# Side-chain substitutions at the interface between a nanobody and an EthD domain-containing protein

The target was an EthD domain-containing protein, of which the sequence studied may represent a single domain. Its site comprised a helical surface, a neighbouring β-strand and nearby loops.

Target sequence: MPTKITVLFDNPVDPQAFEEAYAGHLDLARALPGLQRLEAAKVWPKEDGSPTPAYRIVDLYFTDYDSASAAVTTPEAGAWFGDVQRLGTAGFKAIFFDVEESS

Starting nanobody (VHH) sequence: QVQLVESGGGVVQPGRSLRLSCAASGFQSSYNLEGWYRQAPGKQRELVASIFNVGIFINYADSVKGRFTISRDNSKNTMYLQMNSLKPEDTAVYYCAKFDMDGGIFTQYWGQGTQVTVSS

Structure prediction before any mutation:
């Protein structure tokens, strides 16, 4: 079954500082072996500036569970996860999914 | 219940060393994505060091490279931060953090913090 890993960043204390620090993050993500597709997205802000359910999301697509599991055991994954921790000082989640439908 | 307990903080002179410990309990997964963070007064929390135990990958903040060493004792489920050549700029509350996996979701949990003060 196609598999994806989603990293969901919580709202940072200082979004401008986060955006500056975010430079180069996707280059680390792209280096993951077996990565089929990457989507990076920023959550639409509220007009009043109040917190949203999330701030940024990174989706990493793999052929199957075995491909995703192999990728996260590599030096490239170590570098990528380290950068997720560096950026996610206000919090983050990492979630593994079966992808049941894709168009 | 998941629990992280830091220890080893204190007051030291510049150039001296401290070793911080983070004992973990109640975690379901042996998946070890862990880190040390610090927060100085008036500053945002920053990552100091992280360890990814699948494949033993370690990352450091530039400001601590060559001075700090993160390590882990898997038999005790304890993470360490060896802090050498301490500077006044290292003064902060140090927190450990660890992920727990529940139903395919990795949630980050935080310890209570331990104070490190580097002064003459």
């Amino acid at each position: 079954m196609p598999t994806k890993i989603t990293v969901l960043f919580d709202n940072p204390v200082d979004p401008q500082a986060f955006e500056e620090a975010y430079a180069g993050h996707l280059d680390l993500a792209r280096a993951l072996p077996g990565l089929q597709r990457l989507e990076a997205a920023k959550v639409w802000p509220k007009e009043d500036g109040s917190p949203t359910p999330a701030y940024r999301i990174v989706d990493l697509y793999f052929t199957d569970y075995d491909s995703a599991s192999a990728a996260v055991t590599t030096p490239e994954a170590g570098a990528w996860f380290g950068d997720v921790q560096r950026l996610g000082t206000a919090g983050f989640k990492a979630i593994f999914f079966d992808v049941e439908e894709s168009s | 219940q998941v629990q992280l307990v830091e220890s080893g903080g204190g007051v030291v002179q510049p150039g001296r060393s401290l070793r911080l410990s983070c004992a973990a309990s109640g975690f379901q997964s042996s998946y070890n994505l862990e880190g040390w963070y610090r927060q100085a007064p008036g500053k945002q929390r920053e990552l100091v060091a992280s360890i990814f135990n699948v494949g033993i990958f370690i990352n450091y903040a530039d400001s601590v490279k060559g001075r700090f060493t993160i390590s882990r004792d898997n038999s005790k489920n304890t993470m360490y931060l060896q802090m050498n050549s301490l500077k006044p700029e290292d003064t902060a509350v140090y927190y450990c953090a660890k992920f727990d996996m529940d139903g395919g979701i990795f949630t980050q949990y935080w310890g209570q913090g331990t104070q490190v003060t580097v002064s003459s």

All structures and binding effects described here were computed rather than measured, and only experiments could confirm them. Residues were numbered sequentially along each chain, not by an antibody convention.

In the starting model, the binder's CDR1 and CDR2 loops lay against the helical surface, while CDR3 formed backbone hydrogen bonds with target Ala94 and Phe96 in the strand. Each variant was made from, and compared with, the best design so far, termed the reference.

## CDR1, CDR2 and the base of CDR3

The Gly55Ala substitution in CDR2 moved predicted binding in neither direction. Glycine had made no stable target contact, and the added methyl group only grazed target Thr73 and Thr74. The starting design remained the reference.

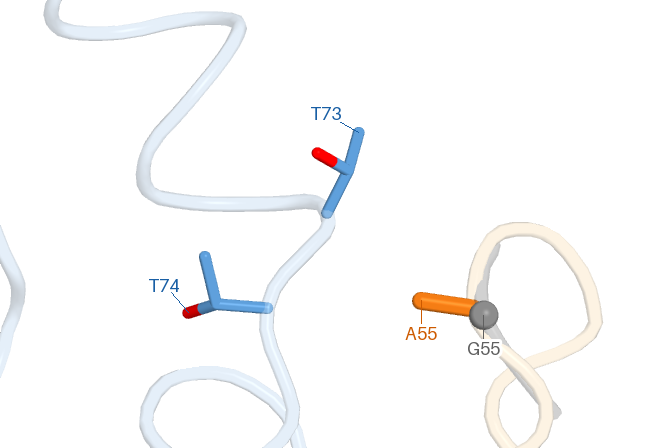
Gly55Ala beside target Thr73 and Thr74, with the old side chain in gray, the new one in orange and target residues in blue. In every panel, a dashed line is a polar contact in that particular model; some don't hold up in repeat predictions, and the text doesn't count them.

According to the prediction, Phe57Val in CDR2 would make binding weaker. The phenylalanine had rested on target Gly78, whose lack of a side chain lets a ring approach the helix closely. The variant could not be placed reliably on the target, leaving the cause uncertain, and was dropped.

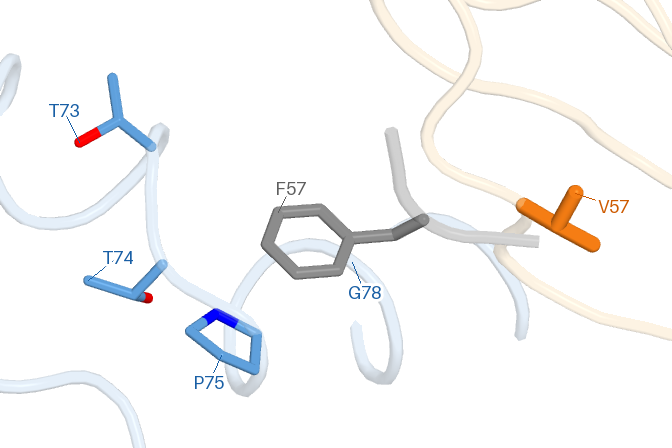
Phe57Val, laid onto the earlier design's pose, with target Thr73, Thr74, Pro75 and Gly78.

Modelled in complex, the CDR1 variant Leu33Ser seemed no different as a binder, and it was not retained. Leucine had packed against target Phe81 and Gln85, whereas serine kept the Phe81 contact and hydrogen-bonded to Gln85. That bond may have offset the loss of nonpolar surface.

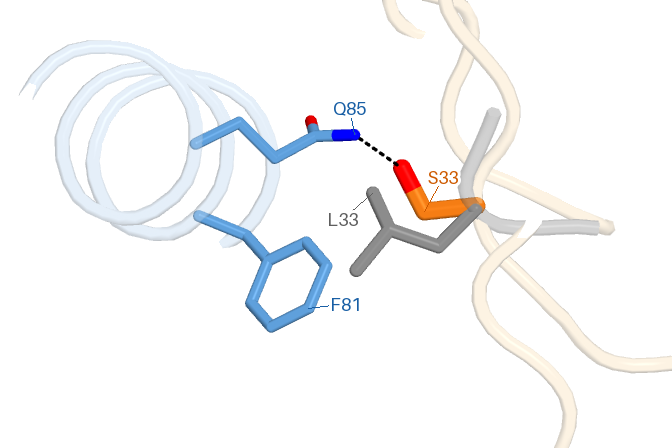
Leu33Ser with target Phe81 and Gln85.

Gln108Phe, at the base of CDR3, was flagged for a possible loss of predicted affinity. Glutamine had only brushed target Phe92, and the variant had no dependable pose, so the contacts offered no explanation. Glutamine was kept.

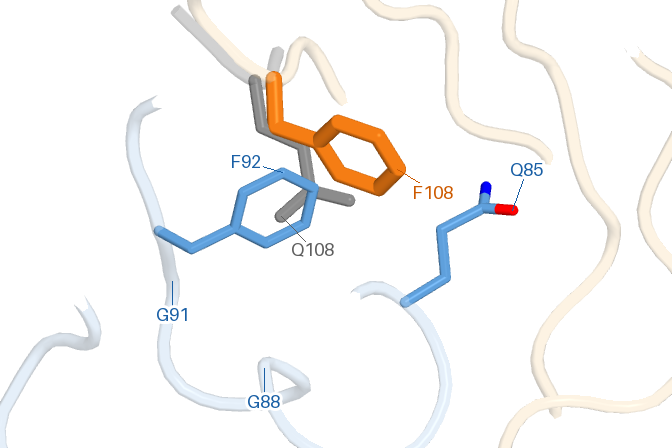
Gln108Phe with target Gln85, Gly88, Gly91 and Phe92.

The model estimated that Phe52Met in CDR2 left binding essentially unchanged. The ring had covered target Ala77 and Gly78, while the flexible methionine reached Phe81 instead, apparently trading one nonpolar contact for a comparable one. The reference stood.

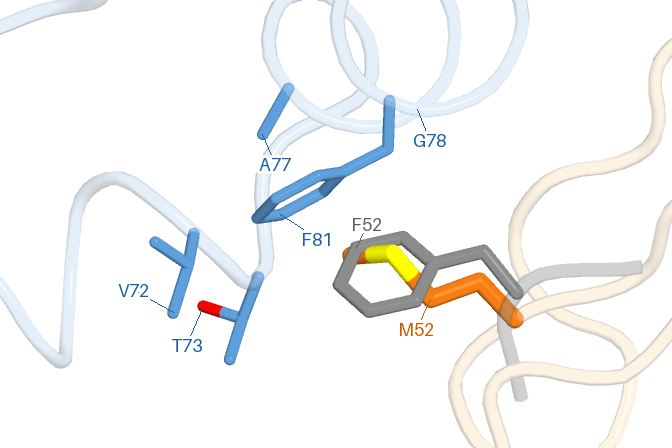
Phe52Met with target Val72, Thr73, Ala77, Gly78 and Phe81.

## CDR3 and the target strand

Phe99Ala and Ile105Val together moved predicted binding upward, and this variant became the reference. Alanine gave up the ring's packing against target Phe92, which binder Gln108 now engaged, while valine preserved the contact with target Ile95. Binder Phe106 lost its contact with target Phe96. Smaller side chains may have let the loop settle differently, but neither substitution could be credited alone.

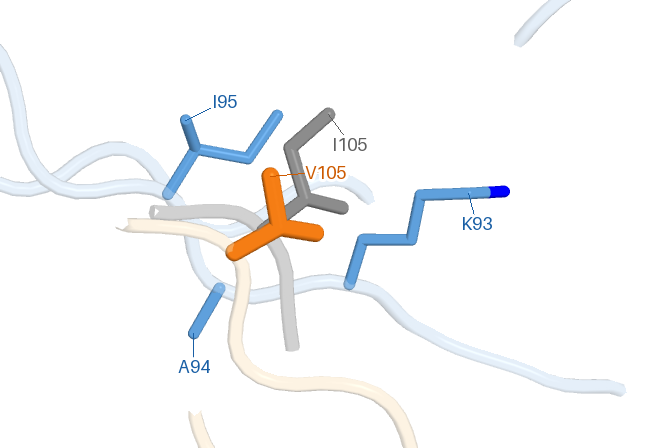
Ile105Val with target Lys93, Ala94 and Ile95.

Thr107Glu was predicted to make binding stronger and was carried forward. Threonine had no persistent partner, whereas glutamate lightly touched target Lys93, suggesting a charge attraction. Changes elsewhere may also have contributed: binder Tyr31 exchanged its contacts with target Ser69 and Thr73 for a hydrogen bond to the Val72 backbone.

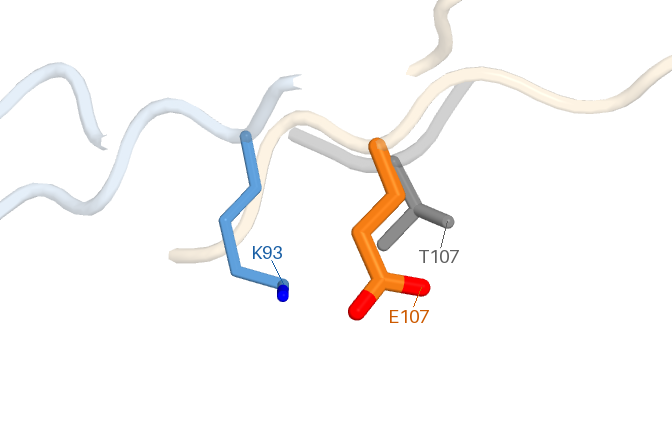
Thr107Glu with target Lys93.

The modelled Ala99Lys variant appeared to be a far weaker binder and was discarded. Alanine had sat just within reach of target Phe92, and with lysine no reliable pose emerged. Since phenylalanine and alanine had both been accommodated here, placing a charge beside a nonpolar surface was a likelier cause than size alone.

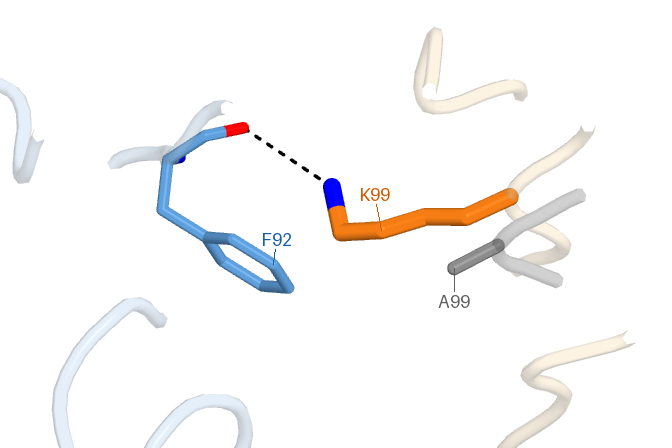
Ala99Lys with target Phe92.

For Gly104Tyr, the computation signalled a possible affinity loss, so glycine stayed. Tyrosine kept the backbone hydrogen bond with target Phe96 and added packing against Tyr65 and Phe96. However, binder Tyr31 lost its hold on target Val72, as did binder Leu33 on target Gln85. The local gain may have come at the expense of the fit along the helical surface.

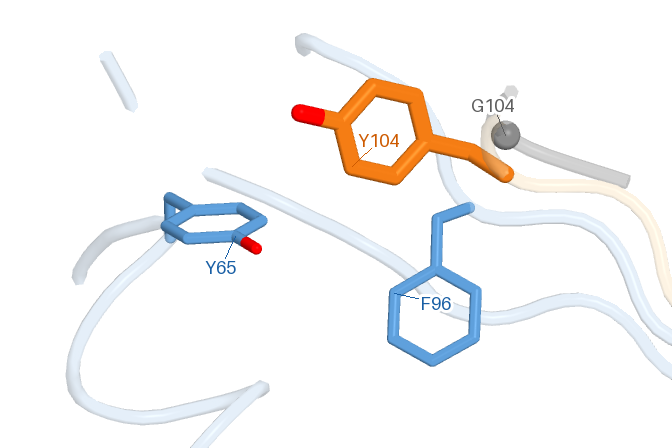
Gly104Tyr with target Tyr65 and Phe96.

## The helical surface and its border with the strand

By the model's estimate, Tyr31Phe in CDR1 boosted binding, and it entered the reference. Removing the hydroxyl sacrificed the hydrogen bond to the target Val72 backbone, but the ring now packed against Thr73 and Phe81 as well as Val72. This largely nonpolar patch apparently suited a ring with no polar group to satisfy.

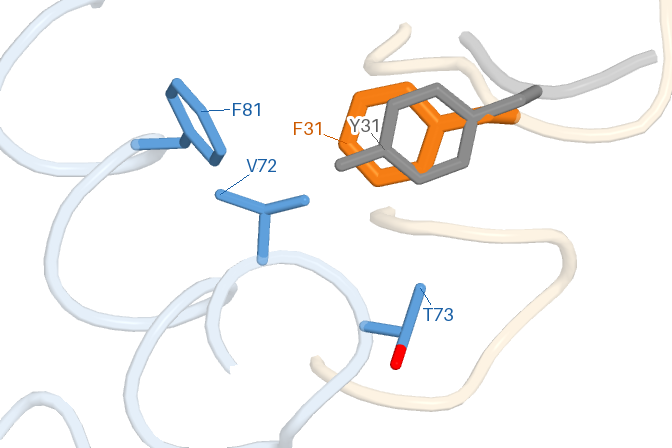
Tyr31Phe with target Val72, Thr73 and Phe81.

Gly55Ala, applied to this reference, shifted predicted binding sharply upward and was retained. Where glycine had made no lasting contact, alanine now sat against target Thr74 and Pro75, and binder Ala99 also engaged target Phe92. The same substitution had been neutral in the starting design, so the intervening changes had probably brought the methyl group within packing distance.

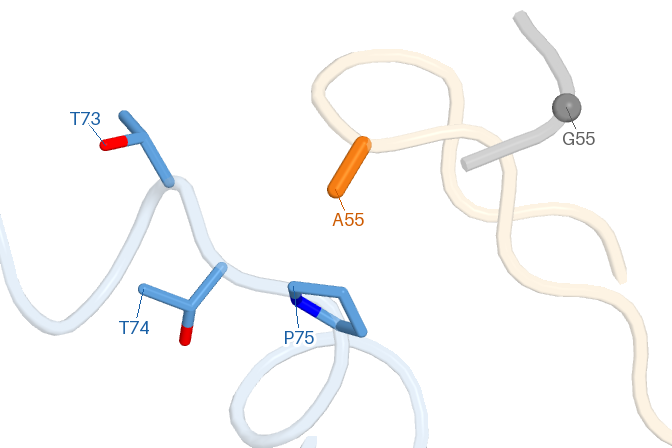
Gly55Ala with target Thr73, Thr74 and Pro75, the earlier binder laid onto the variant's pose.

On this prediction, Leu33Phe would make binding much weaker, and leucine was kept. The ring maintained contact with target Phe81 and Gln85 and also reached Gly78. Yet target Gln85 lost its packing with binder Tyr37 and its hydrogen bond with binder Gln108, while binder Ala99 parted from target Phe92. The extra bulk plausibly pushed these partners apart.

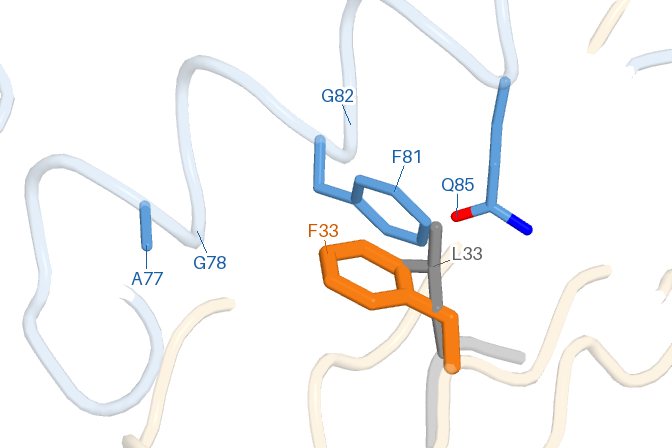
Leu33Phe with target Ala77, Gly78, Phe81, Gly82 and Gln85.

Phe57Val, modelled in the current background, seemed to bind about as well as the reference and was not adopted. Valine held on to target Pro75 and Gly78, though not Ala79. Its earlier penalty had disappeared, perhaps because binder Ala55 now helped to support CDR2.

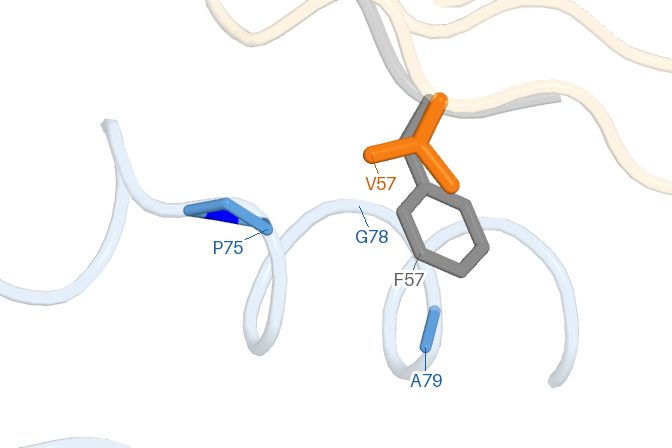
Phe57Val with target Pro75, Gly78 and Ala79.

Glu34Ser in CDR1, combined with Phe106Gln in CDR3, was flagged for a large loss of predicted affinity and set aside. Serine, like glutamate, only skimmed target Gln85. Glutamine preserved the packing and backbone hydrogen bond with target Ala94 but lost the ring's contact with Phe81, and the bond from binder Gln108 to target Gln85 also disappeared. Removing an aromatic bridge between strand and helix was a plausible cause, although the substitutions were not tested separately.

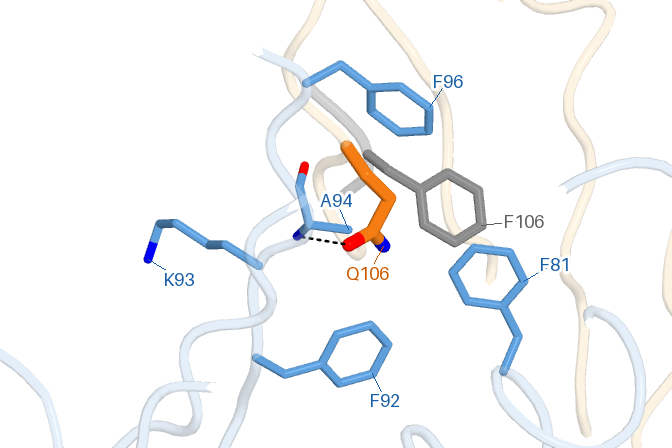
Phe106Gln with target Phe81, Phe92, Lys93, Ala94 and Phe96.

The model estimated that Leu33Asn with Glu107His greatly diminished binding, and neither was kept. Leucine had lain against target Phe81 and Gln85, and glutamate near Lys93, but the variant's position could not be established. Lost packing or charge attraction might have mattered. Polarity at binder position 33 was not a sufficient explanation, since serine had been tolerated earlier.

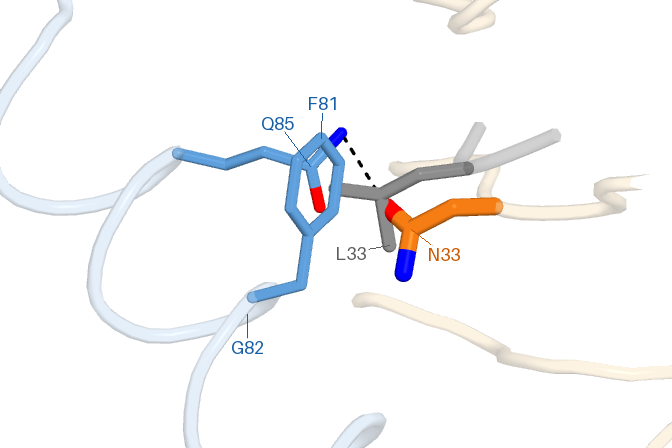
Leu33Asn with target Phe81, Gly82 and Gln85.

With Phe57Met, the direction of predicted binding was downward, and phenylalanine remained. Methionine contacted target Pro75 and Gly78 but lost Ala79. Valine had done the same in this background without penalty, so these contacts did not explain the difference.

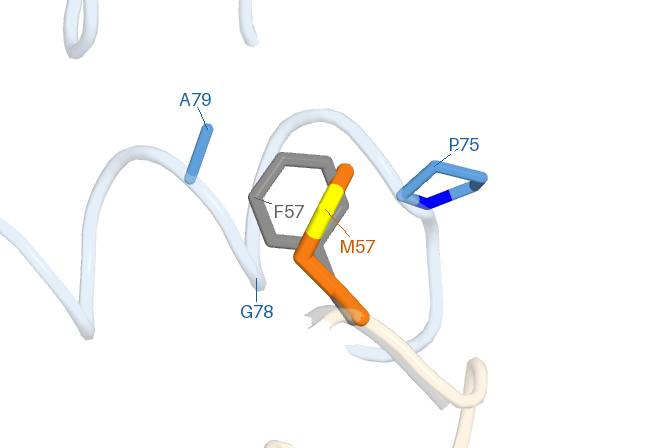
Phe57Met with target Pro75, Gly78 and Ala79.

## The interface as a whole

The best design carried Tyr31Phe, Gly55Ala, Phe99Ala, Ile105Val and Thr107Glu. It was predicted to bind far better than the starting nanobody, and its interface was modelled with confidence.

Final sequence: QVQLVESGGGVVQPGRSLRLSCAASGFQSSFNLEGWYRQAPGKQRELVASIFNVAIFINYADSVKGRFTISRDNSKNTMYLQMNSLKPEDTAVYYCAKADMDGGVFEQYWGQGTQVTVSS

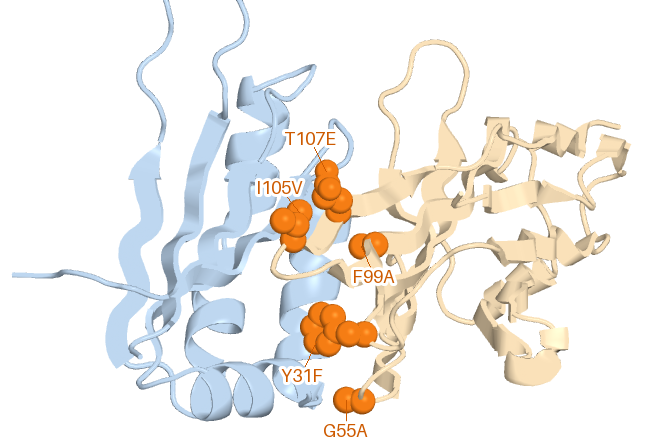
The final complex, with the target in pale blue, the binder in pale orange and side chains that differ from the start as orange spheres.

Along the helical surface, the predictions favoured closely fitted nonpolar side chains. Binder Phe31, Leu33, Phe52 and Phe106 gathered around target Phe81, with phenylalanine preferred to tyrosine at position 31. Binder Ala55 fitted against target Thr74 and Pro75, though it helped only after other substitutions were in place. At binder position 57, phenylalanine was the most dependable choice, with valine tolerated only in the later background and methionine disfavoured.

Along the strand, the favoured design kept backbone hydrogen bonds from binder Gly104 and Phe106 to target Phe96 and Ala94. It placed a small, uncharged residue at position 99 beside target Phe92 and a glutamate at 107 near target Lys93. Binder Gln108 and framework Tyr37 supplied hydrogen bonds to target Gln85. The predictions argued against lysine at binder position 99 and against aromatic bulk at 33, 104 or 108. At 33 and 104, larger rings gained local contacts while established ones were lost, so added packing was best judged across the whole interface.